Nanobody variants against an MSMEG_0570 family protein

The starting design is a nanobody modelled against a bacterial MSMEG_0570 family nitrogen starvation response protein. Its CDR3 runs along a target strand and reaches onto a helix, while CDR1, CDR2 and the framework cover more of that helix and a nearby loop. All structures and binding outcomes here come from computation, not measurement.

Target sequence: MPEIYFHVRWPDGVTQRCYSPSTVVEDYLVAGREYELTDFVERSRTALGIAGERVKEKFGFYCTGASDQLAQIERTAVVYAAADGAKVTVESLVNADGSRR

Starting design: EVQLVESGGGLVQPGGSLRLSCAASGFDSLYHNYIHWVRRAPGKGEELVARIDLYDGSTYYADSVKGRFTISADISKNTAYLQMNSLRVEDTAVYYCARLEIYHIPYEPDVWEVHWGQGTLVTVSS

The predicted pose of the binder on its target:
Amino acid sequence: MPEIYFHVRWPDGVTQRCYSPSTVVEDYLVAGREYELTDFVERSRTALGIAGERVKEKFGFYCTGASDQLAQIERTAVVYAAADGAKVTVESLVNADGSRR
Amino acid sequence: EVQLVESGGGLVQPGGSLRLSCAASGFDSLYHNYIHWVRRAPGKGEELVARIDLYDGSTYYADSVKGRFTISADISKNTAYLQMNSLRVEDTAVYYCARLEIYHIPYEPDVWEVHWGQGTLVTVSS
Repeated sequence: MPEIYFHVRWPDGVTQRCYSPSTVVEDYLVAGREYELTDFVERSRTALGIAGERVKEKFGFYCTGASDQLAQIERTAVVYAAADGAKVTVESLVNADGSRR
Repeated sequence: EVQLVESGGGLVQPGGSLRLSCAASGFDSLYHNYIHWVRRAPGKGEELVARIDLYDGSTYYADSVKGRFTISADISKNTAYLQMNSLRVEDTAVYYCARLEIYHIPYEPDVWEVHWGQGTLVTVSS
């Protein structure tokens, strides 16, 4: 499965280029869409969990890239764990070469 | 190892002012180092208050504090400040600084670290 990247914008405008080892993240995150913070975290946890398991099934080793990315998202979300209206925007999903999907 | 130390909390009357400091130590120079002030009021969750990028000075404020709070930095001391004016009872909280260290490397996932201080208590009361 080809890796892809998802670019996110946190509620204060800070941007992050995030990694997935599998295109399965496209099933959970939509480019251009804004999510409630907790919903974004849950979608990311599910998608990266599946992506990591697919790498393990296909290649027989743990995918530290997926688990590291999820941990970064979870730790960052605590900074933004906020009252109503905290939103994260998925700005784009892109291939490793930077081309849009 | 990065260490963050908050200071400047205390007891103040409504309408008063306080200045919080967040001194960082043990960090390498980075493209972006965001210092966030996050507060937790009794019985409530965390609320982002303000953020400054130590690299370019850009800022963000929550709507609840705009016009009353000012975030600033002294880069030579690796210190961020939160000037809190016109304080209200609802500003009572433990204030934490949180640092996001971000390296943007082309065609790579961002290198991303989050560090937290221990917090400083601000009480606004008559």

Numbering is sequential along each chain and follows no antibody scheme. At the target loop, binder Arg51 and Tyr60 meet Asp12, and binder Tyr34 rests on nearby target Val14. Binder His36 hydrogen bonds to target Asp12 and Tyr80. Binder Glu108 and Asp110 engage Arg17 in the target strand, while binder Leu48, Trp112, Val114 and Trp116 line the target helix from Gln72 to Tyr80. Each variant is made from, and compared with, the best design so far.

The first variant is p.Leu100Tyr, at a CDR3 leucine that only grazes target Tyr80. Predicted binding is much weaker. No reliable pose emerges, possibly because an aromatic ring is too bulky beside the helix.

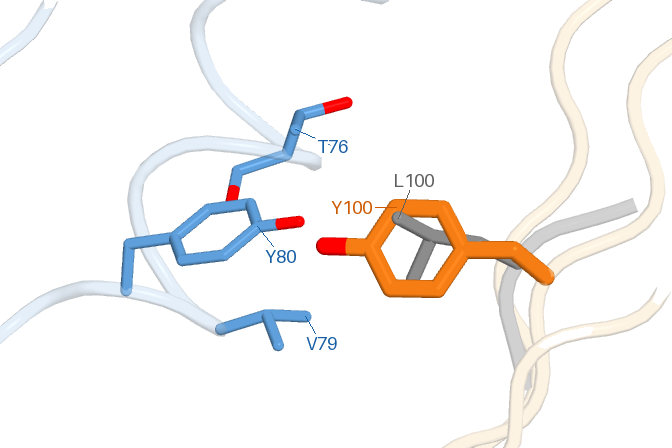
The p.Leu100Tyr site, with the old side chain in gray, the new one in orange, and target Thr76, Val79 and Tyr80 in blue. Throughout, dashed lines are the polar contacts of just the one model drawn; the text counts only contacts that most of the models share.

In CDR2, p.Arg51Glu replaces an arginine that forms a salt bridge with target Asp12 and hydrogen bonds to its backbone. Computed binding goes down sharply. The binder's placement becomes uncertain, probably because charge attraction turns into repulsion.

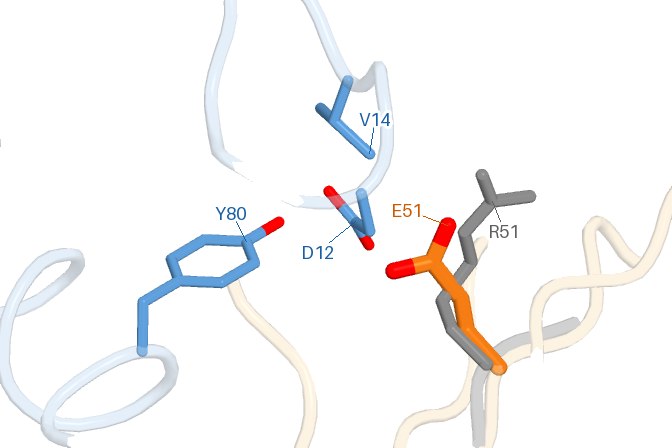
The p.Arg51Glu variant laid onto the earlier pose, with target Asp12, Val14 and Tyr80.

The pair p.Tyr34Leu + p.Asp110Tyr changes the CDR1 tyrosine on target Val14 and the CDR3 aspartate that hydrogen bonds to the backbone of target Arg17. It is predicted to weaken binding. There is no dependable pose to inspect, and either the smaller side chain at 34 or the lost carboxylate at 110 could be responsible.

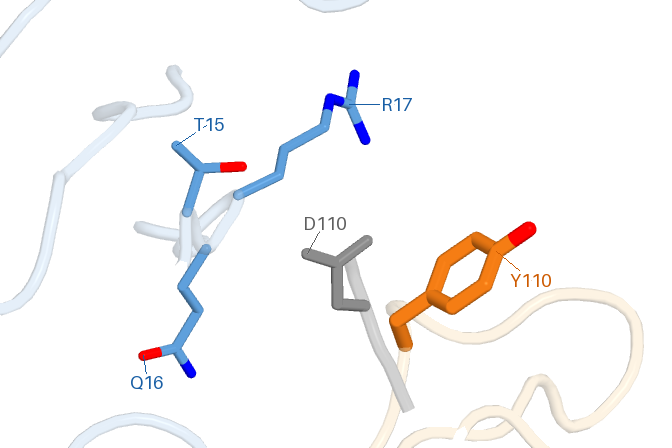
The p.Asp110Tyr replacement with target Thr15, Gln16 and Arg17.

At the base of CDR3, p.Ala98Tyr alters an alanine in faint contact with target Val79. It is predicted to be very harmful. The complex cannot be modelled with confidence, and a site holding a methyl group may lack room for a ring.

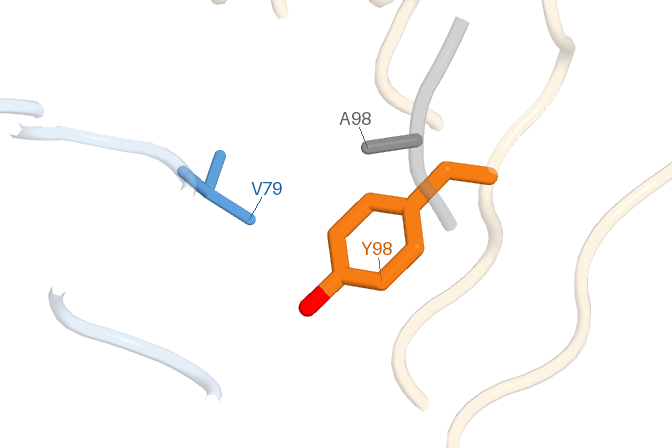
The p.Ala98Tyr replacement beside target Val79.

With p.Glu108Gly, CDR3 changes at a glutamate whose backbone hydrogen bonds to target Arg17. This is predicted to strengthen binding, and it is carried forward. Glycine keeps the bond, which needs no side chain, although binder Val114 loses contact with target Arg75. The contacts do not explain the gain, but glycine's backbone freedom may help the loop settle.

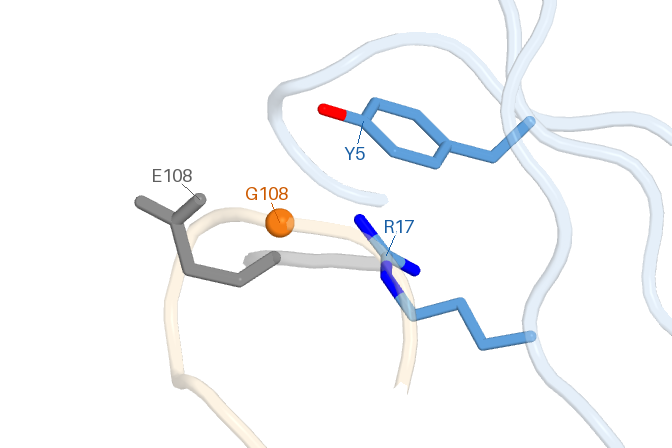
The p.Glu108Gly site with target Tyr5 and Arg17.

The variant p.Arg51Tyr puts a phenol ring in place of the arginine paired with target Asp12. It is predicted to diminish binding greatly. No trustworthy pose results. Tyrosine can donate a hydrogen bond but has no positive charge, which suggests that the salt bridge matters.

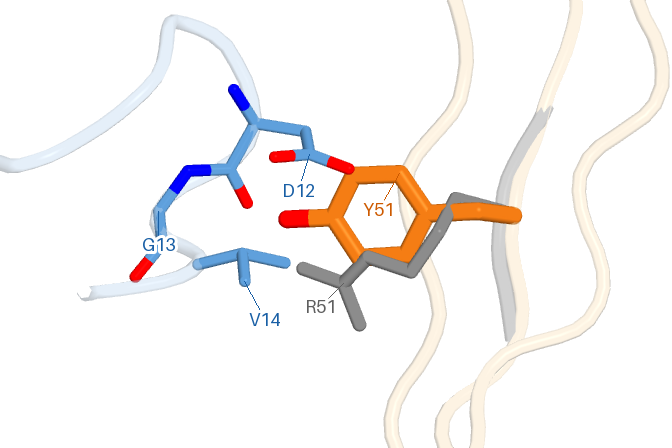
The p.Arg51Tyr variant overlaid on the earlier pose, with target Asp12, Gly13 and Val14.

In p.Trp112His, the old CDR3 tryptophan lies against target Trp10, Val14, Thr15, Gln16 and Gln72, and both touches and hydrogen bonds to target Thr76. Predicted binding is far weaker. The pose is unresolved; perhaps the smaller ring cannot span strand and helix as the indole does.

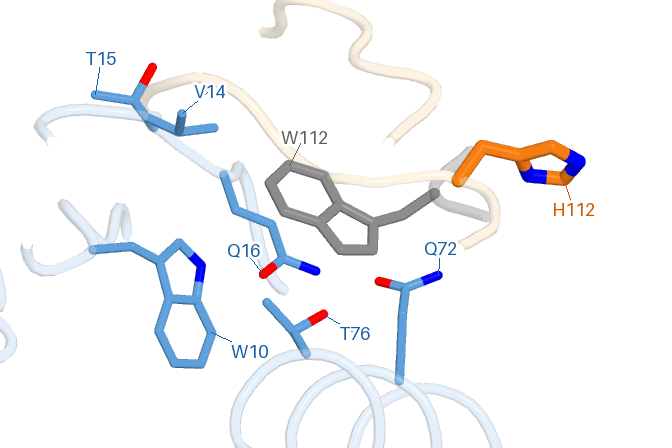
The p.Trp112His variant on the earlier pose, with target residues including Trp10, Gln16, Gln72 and Thr76.

The pair p.Tyr103Leu + p.Trp112Asn replaces that same tryptophan along with a CDR3 tyrosine that has no lasting target contact. Computed binding goes up, and both replacements are kept. Leu103 also makes no consistent contact, while Asn112 hydrogen bonds to target Gln16 and Thr76 and, through its backbone, to target Arg75. Binder Leu100, Asp110 and Val114 gain contacts with target Thr76, Gln16 and Arg75, respectively. A compact residue at 112 may let CDR3 sit closer, but neither replacement can be credited alone.

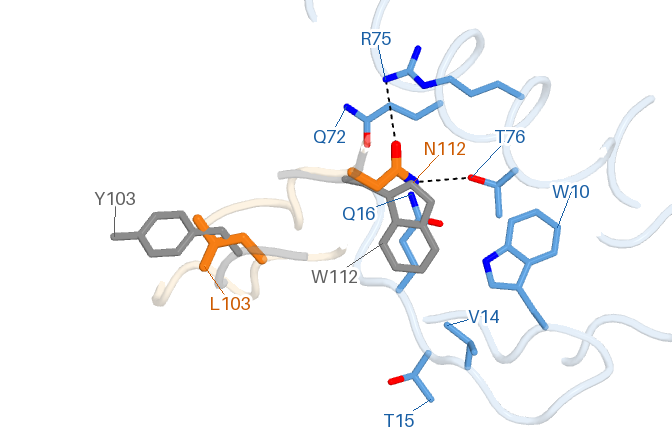
The p.Tyr103Leu + p.Trp112Asn variant, with target residues including Gln16, Arg75 and Thr76.

In p.Arg51Ile + p.Glu113Trp, the partner of target Asp12 changes together with a CDR3 glutamate that brushes target Arg75. The combination is predicted to weaken binding severely. It yields no convincing pose. Loss of the salt bridge is a plausible cause, though the added tryptophan may contribute.

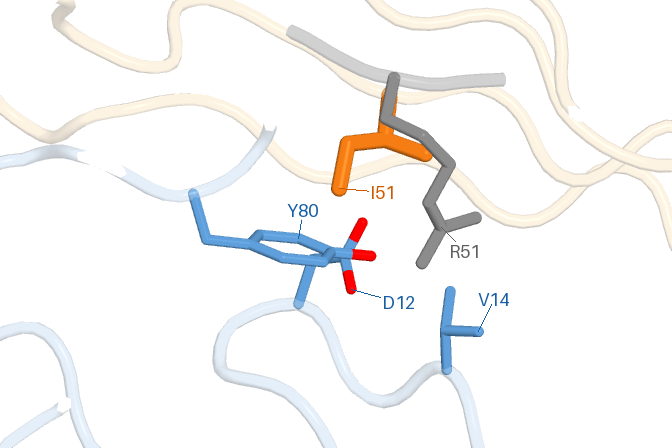
The p.Arg51Ile replacement laid onto the earlier pose, with target Asp12, Val14 and Tyr80.

Another pair, p.Arg51Trp + p.Pro109Glu, replaces that arginine and a CDR3 proline nestled against target Tyr5 and Tyr19. Computed binding goes down steeply. With the pose uncertain, the cost of leaving target Asp12 without its counter-charge cannot be separated from that of bringing a carboxylate toward aromatic rings.

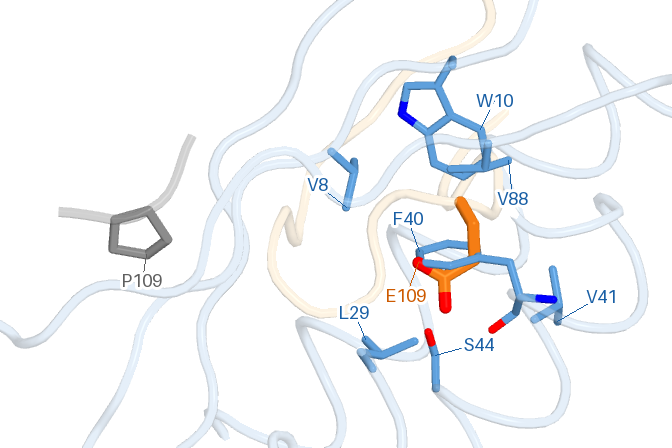
The p.Pro109Glu replacement overlaid on the earlier pose, with target residues including Val8, Trp10 and Phe40.

The variant p.Asn112Asp swaps an amide for a carboxylate where the binder hydrogen bonds to target Gln16, Arg75 and Thr76. Predicted binding is weaker. The binder adopts a different pose in which Asp112 has no persistent target contact. Since the two side chains are similar in shape, the likely problem is the new charge or the lost hydrogen bond donor.

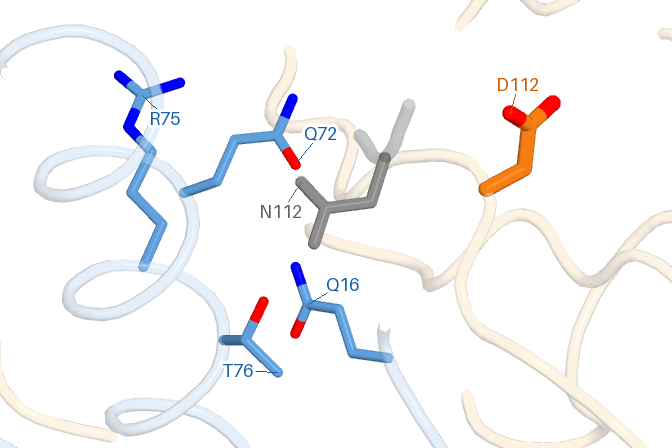
The p.Asn112Asp replacement with target Gln16, Gln72, Arg75 and Thr76.

On its own, p.Arg51Trp sets an indole where arginine meets the side chain and backbone of target Asp12. It is predicted to be highly harmful. Again no pose is reliable, so this replacement suffices for a large loss without any change at 109. Bulk apparently cannot substitute for arginine's charge and hydrogen bonding.

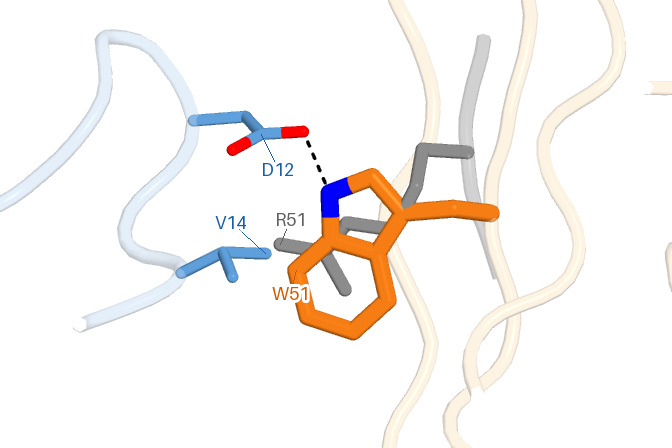
The p.Arg51Trp replacement with target Asp12 and Val14.

With p.Pro109Ala, a methyl group replaces the proline ring lying against target Tyr5 and Tyr19. This is predicted to boost binding, and the variant becomes the best design so far. Alanine still touches both tyrosines, and binder His36 gains packing against target Tyr80. Releasing proline's backbone constraint may ease the fit while preserving a small nonpolar contact.

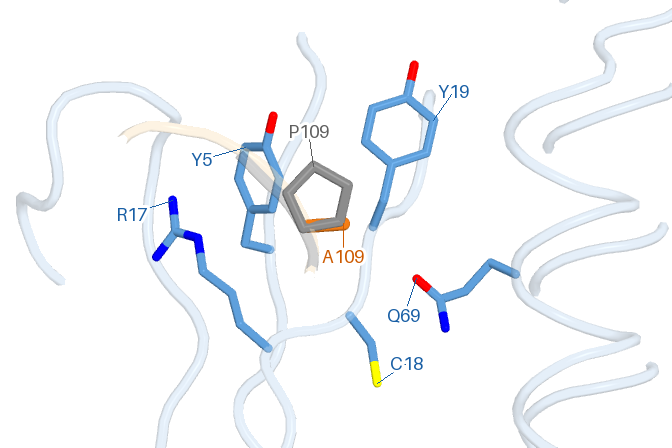
The p.Pro109Ala site, with target residues including Tyr5, Arg17 and Tyr19.

The replacement p.Asn112Ile removes an amide that hydrogen bonds to target Gln16 and Thr76, at a residue that now also touches target Gln72 and bonds through its backbone to Gln72 and Arg75. It is predicted to be harmless but no help, so asparagine stays. Isoleucine leans on target Gln16 and keeps the backbone bond to Gln72, while binder Leu100 loses contact with target Thr76. Nonpolar packing seems able to offset the lost hydrogen bonds.

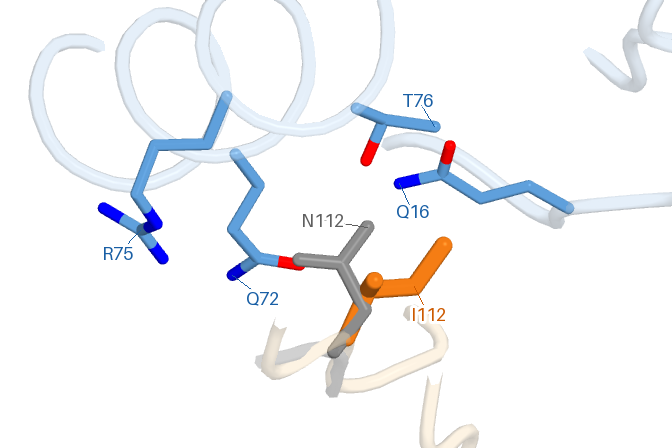
The p.Asn112Ile replacement with target Gln16, Gln72, Arg75 and Thr76.

In p.Leu100Thr, the leucine resting on target Thr76 becomes shorter and more polar. Computed binding goes down. Threonine only skims target Val79, which suggests that it lacks the reach to fill the space beside the helix.

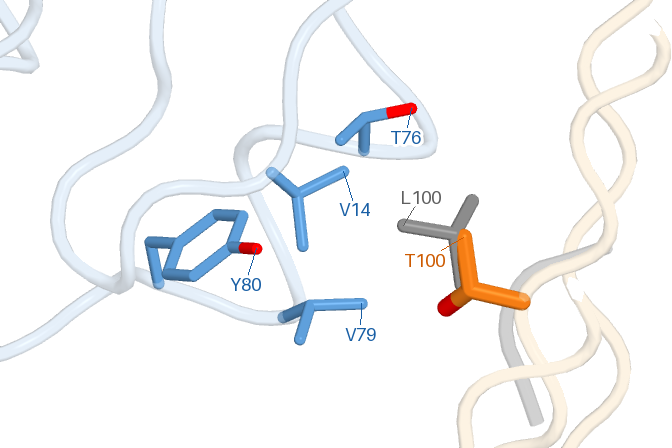
The p.Leu100Thr replacement with target Val14, Thr76, Val79 and Tyr80.

The variant p.Leu100Ile keeps the size of the side chain on target Thr76 but moves its branch toward the backbone. It is predicted to diminish binding. Isoleucine contacts target Val79 and Tyr80 instead, and binder Val114 loses its hold on Val79. Shape appears to matter here as well as hydrophobicity.

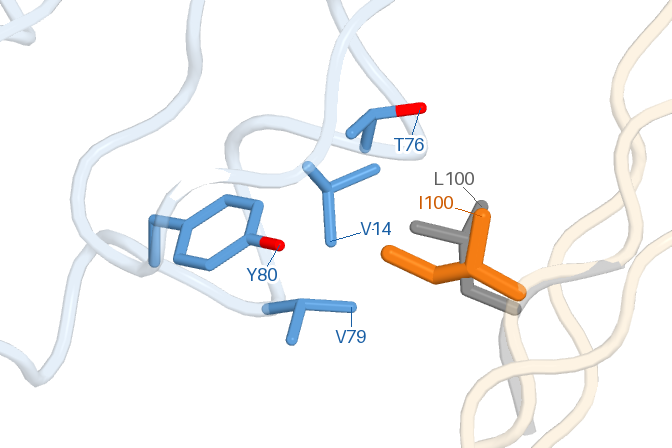
The p.Leu100Ile replacement with target Val14, Thr76, Val79 and Tyr80.

At the strand, p.Asp110Ala replaces an aspartate that uses both its side chain and its backbone to hydrogen bond to the backbone of target Arg17. Predicted binding is much weaker. No clear pose remains. Alanine could in principle keep the backbone pairing, so the carboxylate probably helps anchor the loop.

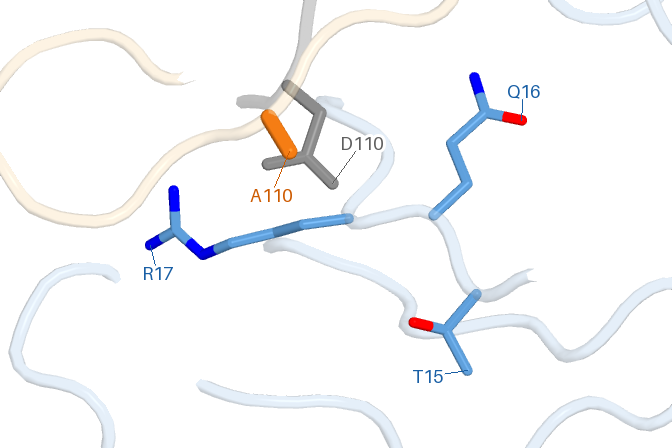
The p.Asp110Ala replacement with target Thr15, Gln16 and Arg17.

The replacement p.Gly108Met adds a long side chain where the binder's backbone bonds to target Arg17. It is predicted to weaken binding greatly. The binder cannot be placed reliably. As glycine also outranks glutamate here, the loop may prefer a conformation that a side chain hinders.

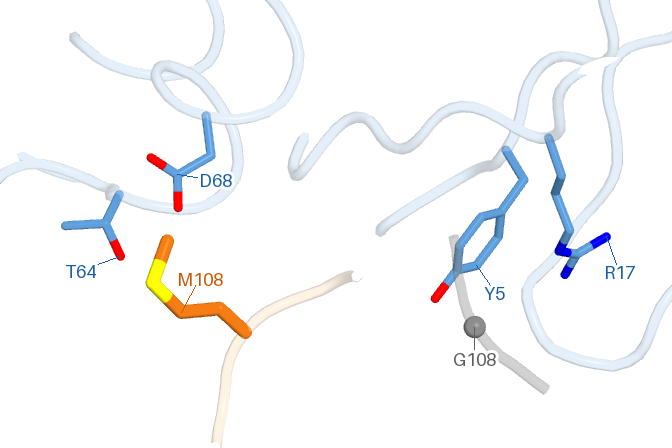
The p.Gly108Met variant on the earlier pose, with target Tyr5, Arg17, Thr64 and Asp68.

With p.Asn112Tyr, a ring replaces the asparagine linking target Gln16 to Gln72, Arg75 and Thr76 of the target helix. Computed binding goes down by a wide margin. The pose is left in doubt. Size alone is an unlikely cause, since tryptophan fits here in earlier designs, so ring shape or the altered loop may matter.

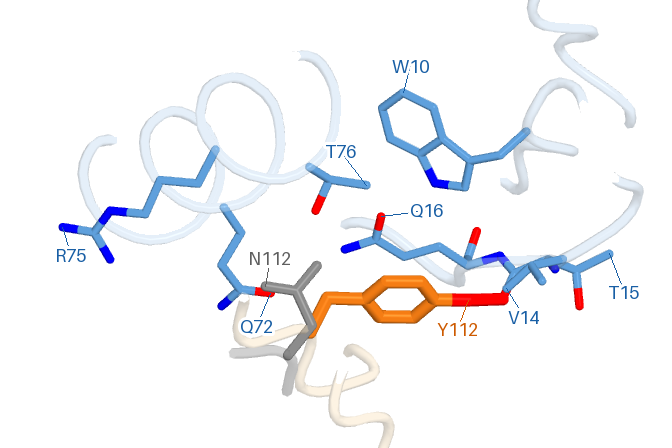
The p.Asn112Tyr replacement, with target residues including Trp10, Gln16, Gln72 and Thr76.

The best design overall carries p.Tyr103Leu + p.Glu108Gly + p.Pro109Ala + p.Trp112Asn. Its predicted binding is far stronger than that of the starting design, and its interface is modelled with moderate confidence.

Final design: EVQLVESGGGLVQPGGSLRLSCAASGFDSLYHNYIHWVRRAPGKGEELVARIDLYDGSTYYADSVKGRFTISADISKNTAYLQMNSLRVEDTAVYYCARLEILHIPYGADVNEVHWGQGTLVTVSS

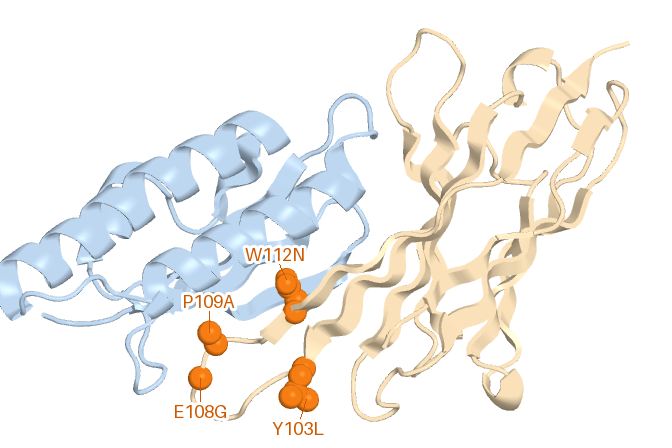
The whole final complex, with the target in pale blue, the binder in pale orange, and side chains that differ from the start as orange spheres.

Against this target, the predictions favor two polar anchors: binder Arg51 paired with target Asp12, and binder Asp110 on the backbone of target Arg17. Just before that aspartate they favor small residues, with glycine at binder position 108 and alanine at 109, the latter against target Tyr5 and Tyr19. Toward the helix they favor leucine at binder position 100 and a compact, uncharged side chain at 112, where asparagine and isoleucine fare about equally. Binder Tyr34, His36, Leu48, Tyr60, Val114 and Trp116 complete the modelled interface, though none is varied alone. The predictions argue against replacing either anchor, and against tyrosine at binder position 98, tyrosine or a beta-branched residue at 100, a long side chain at 108, and aspartate, histidine or tyrosine at 112.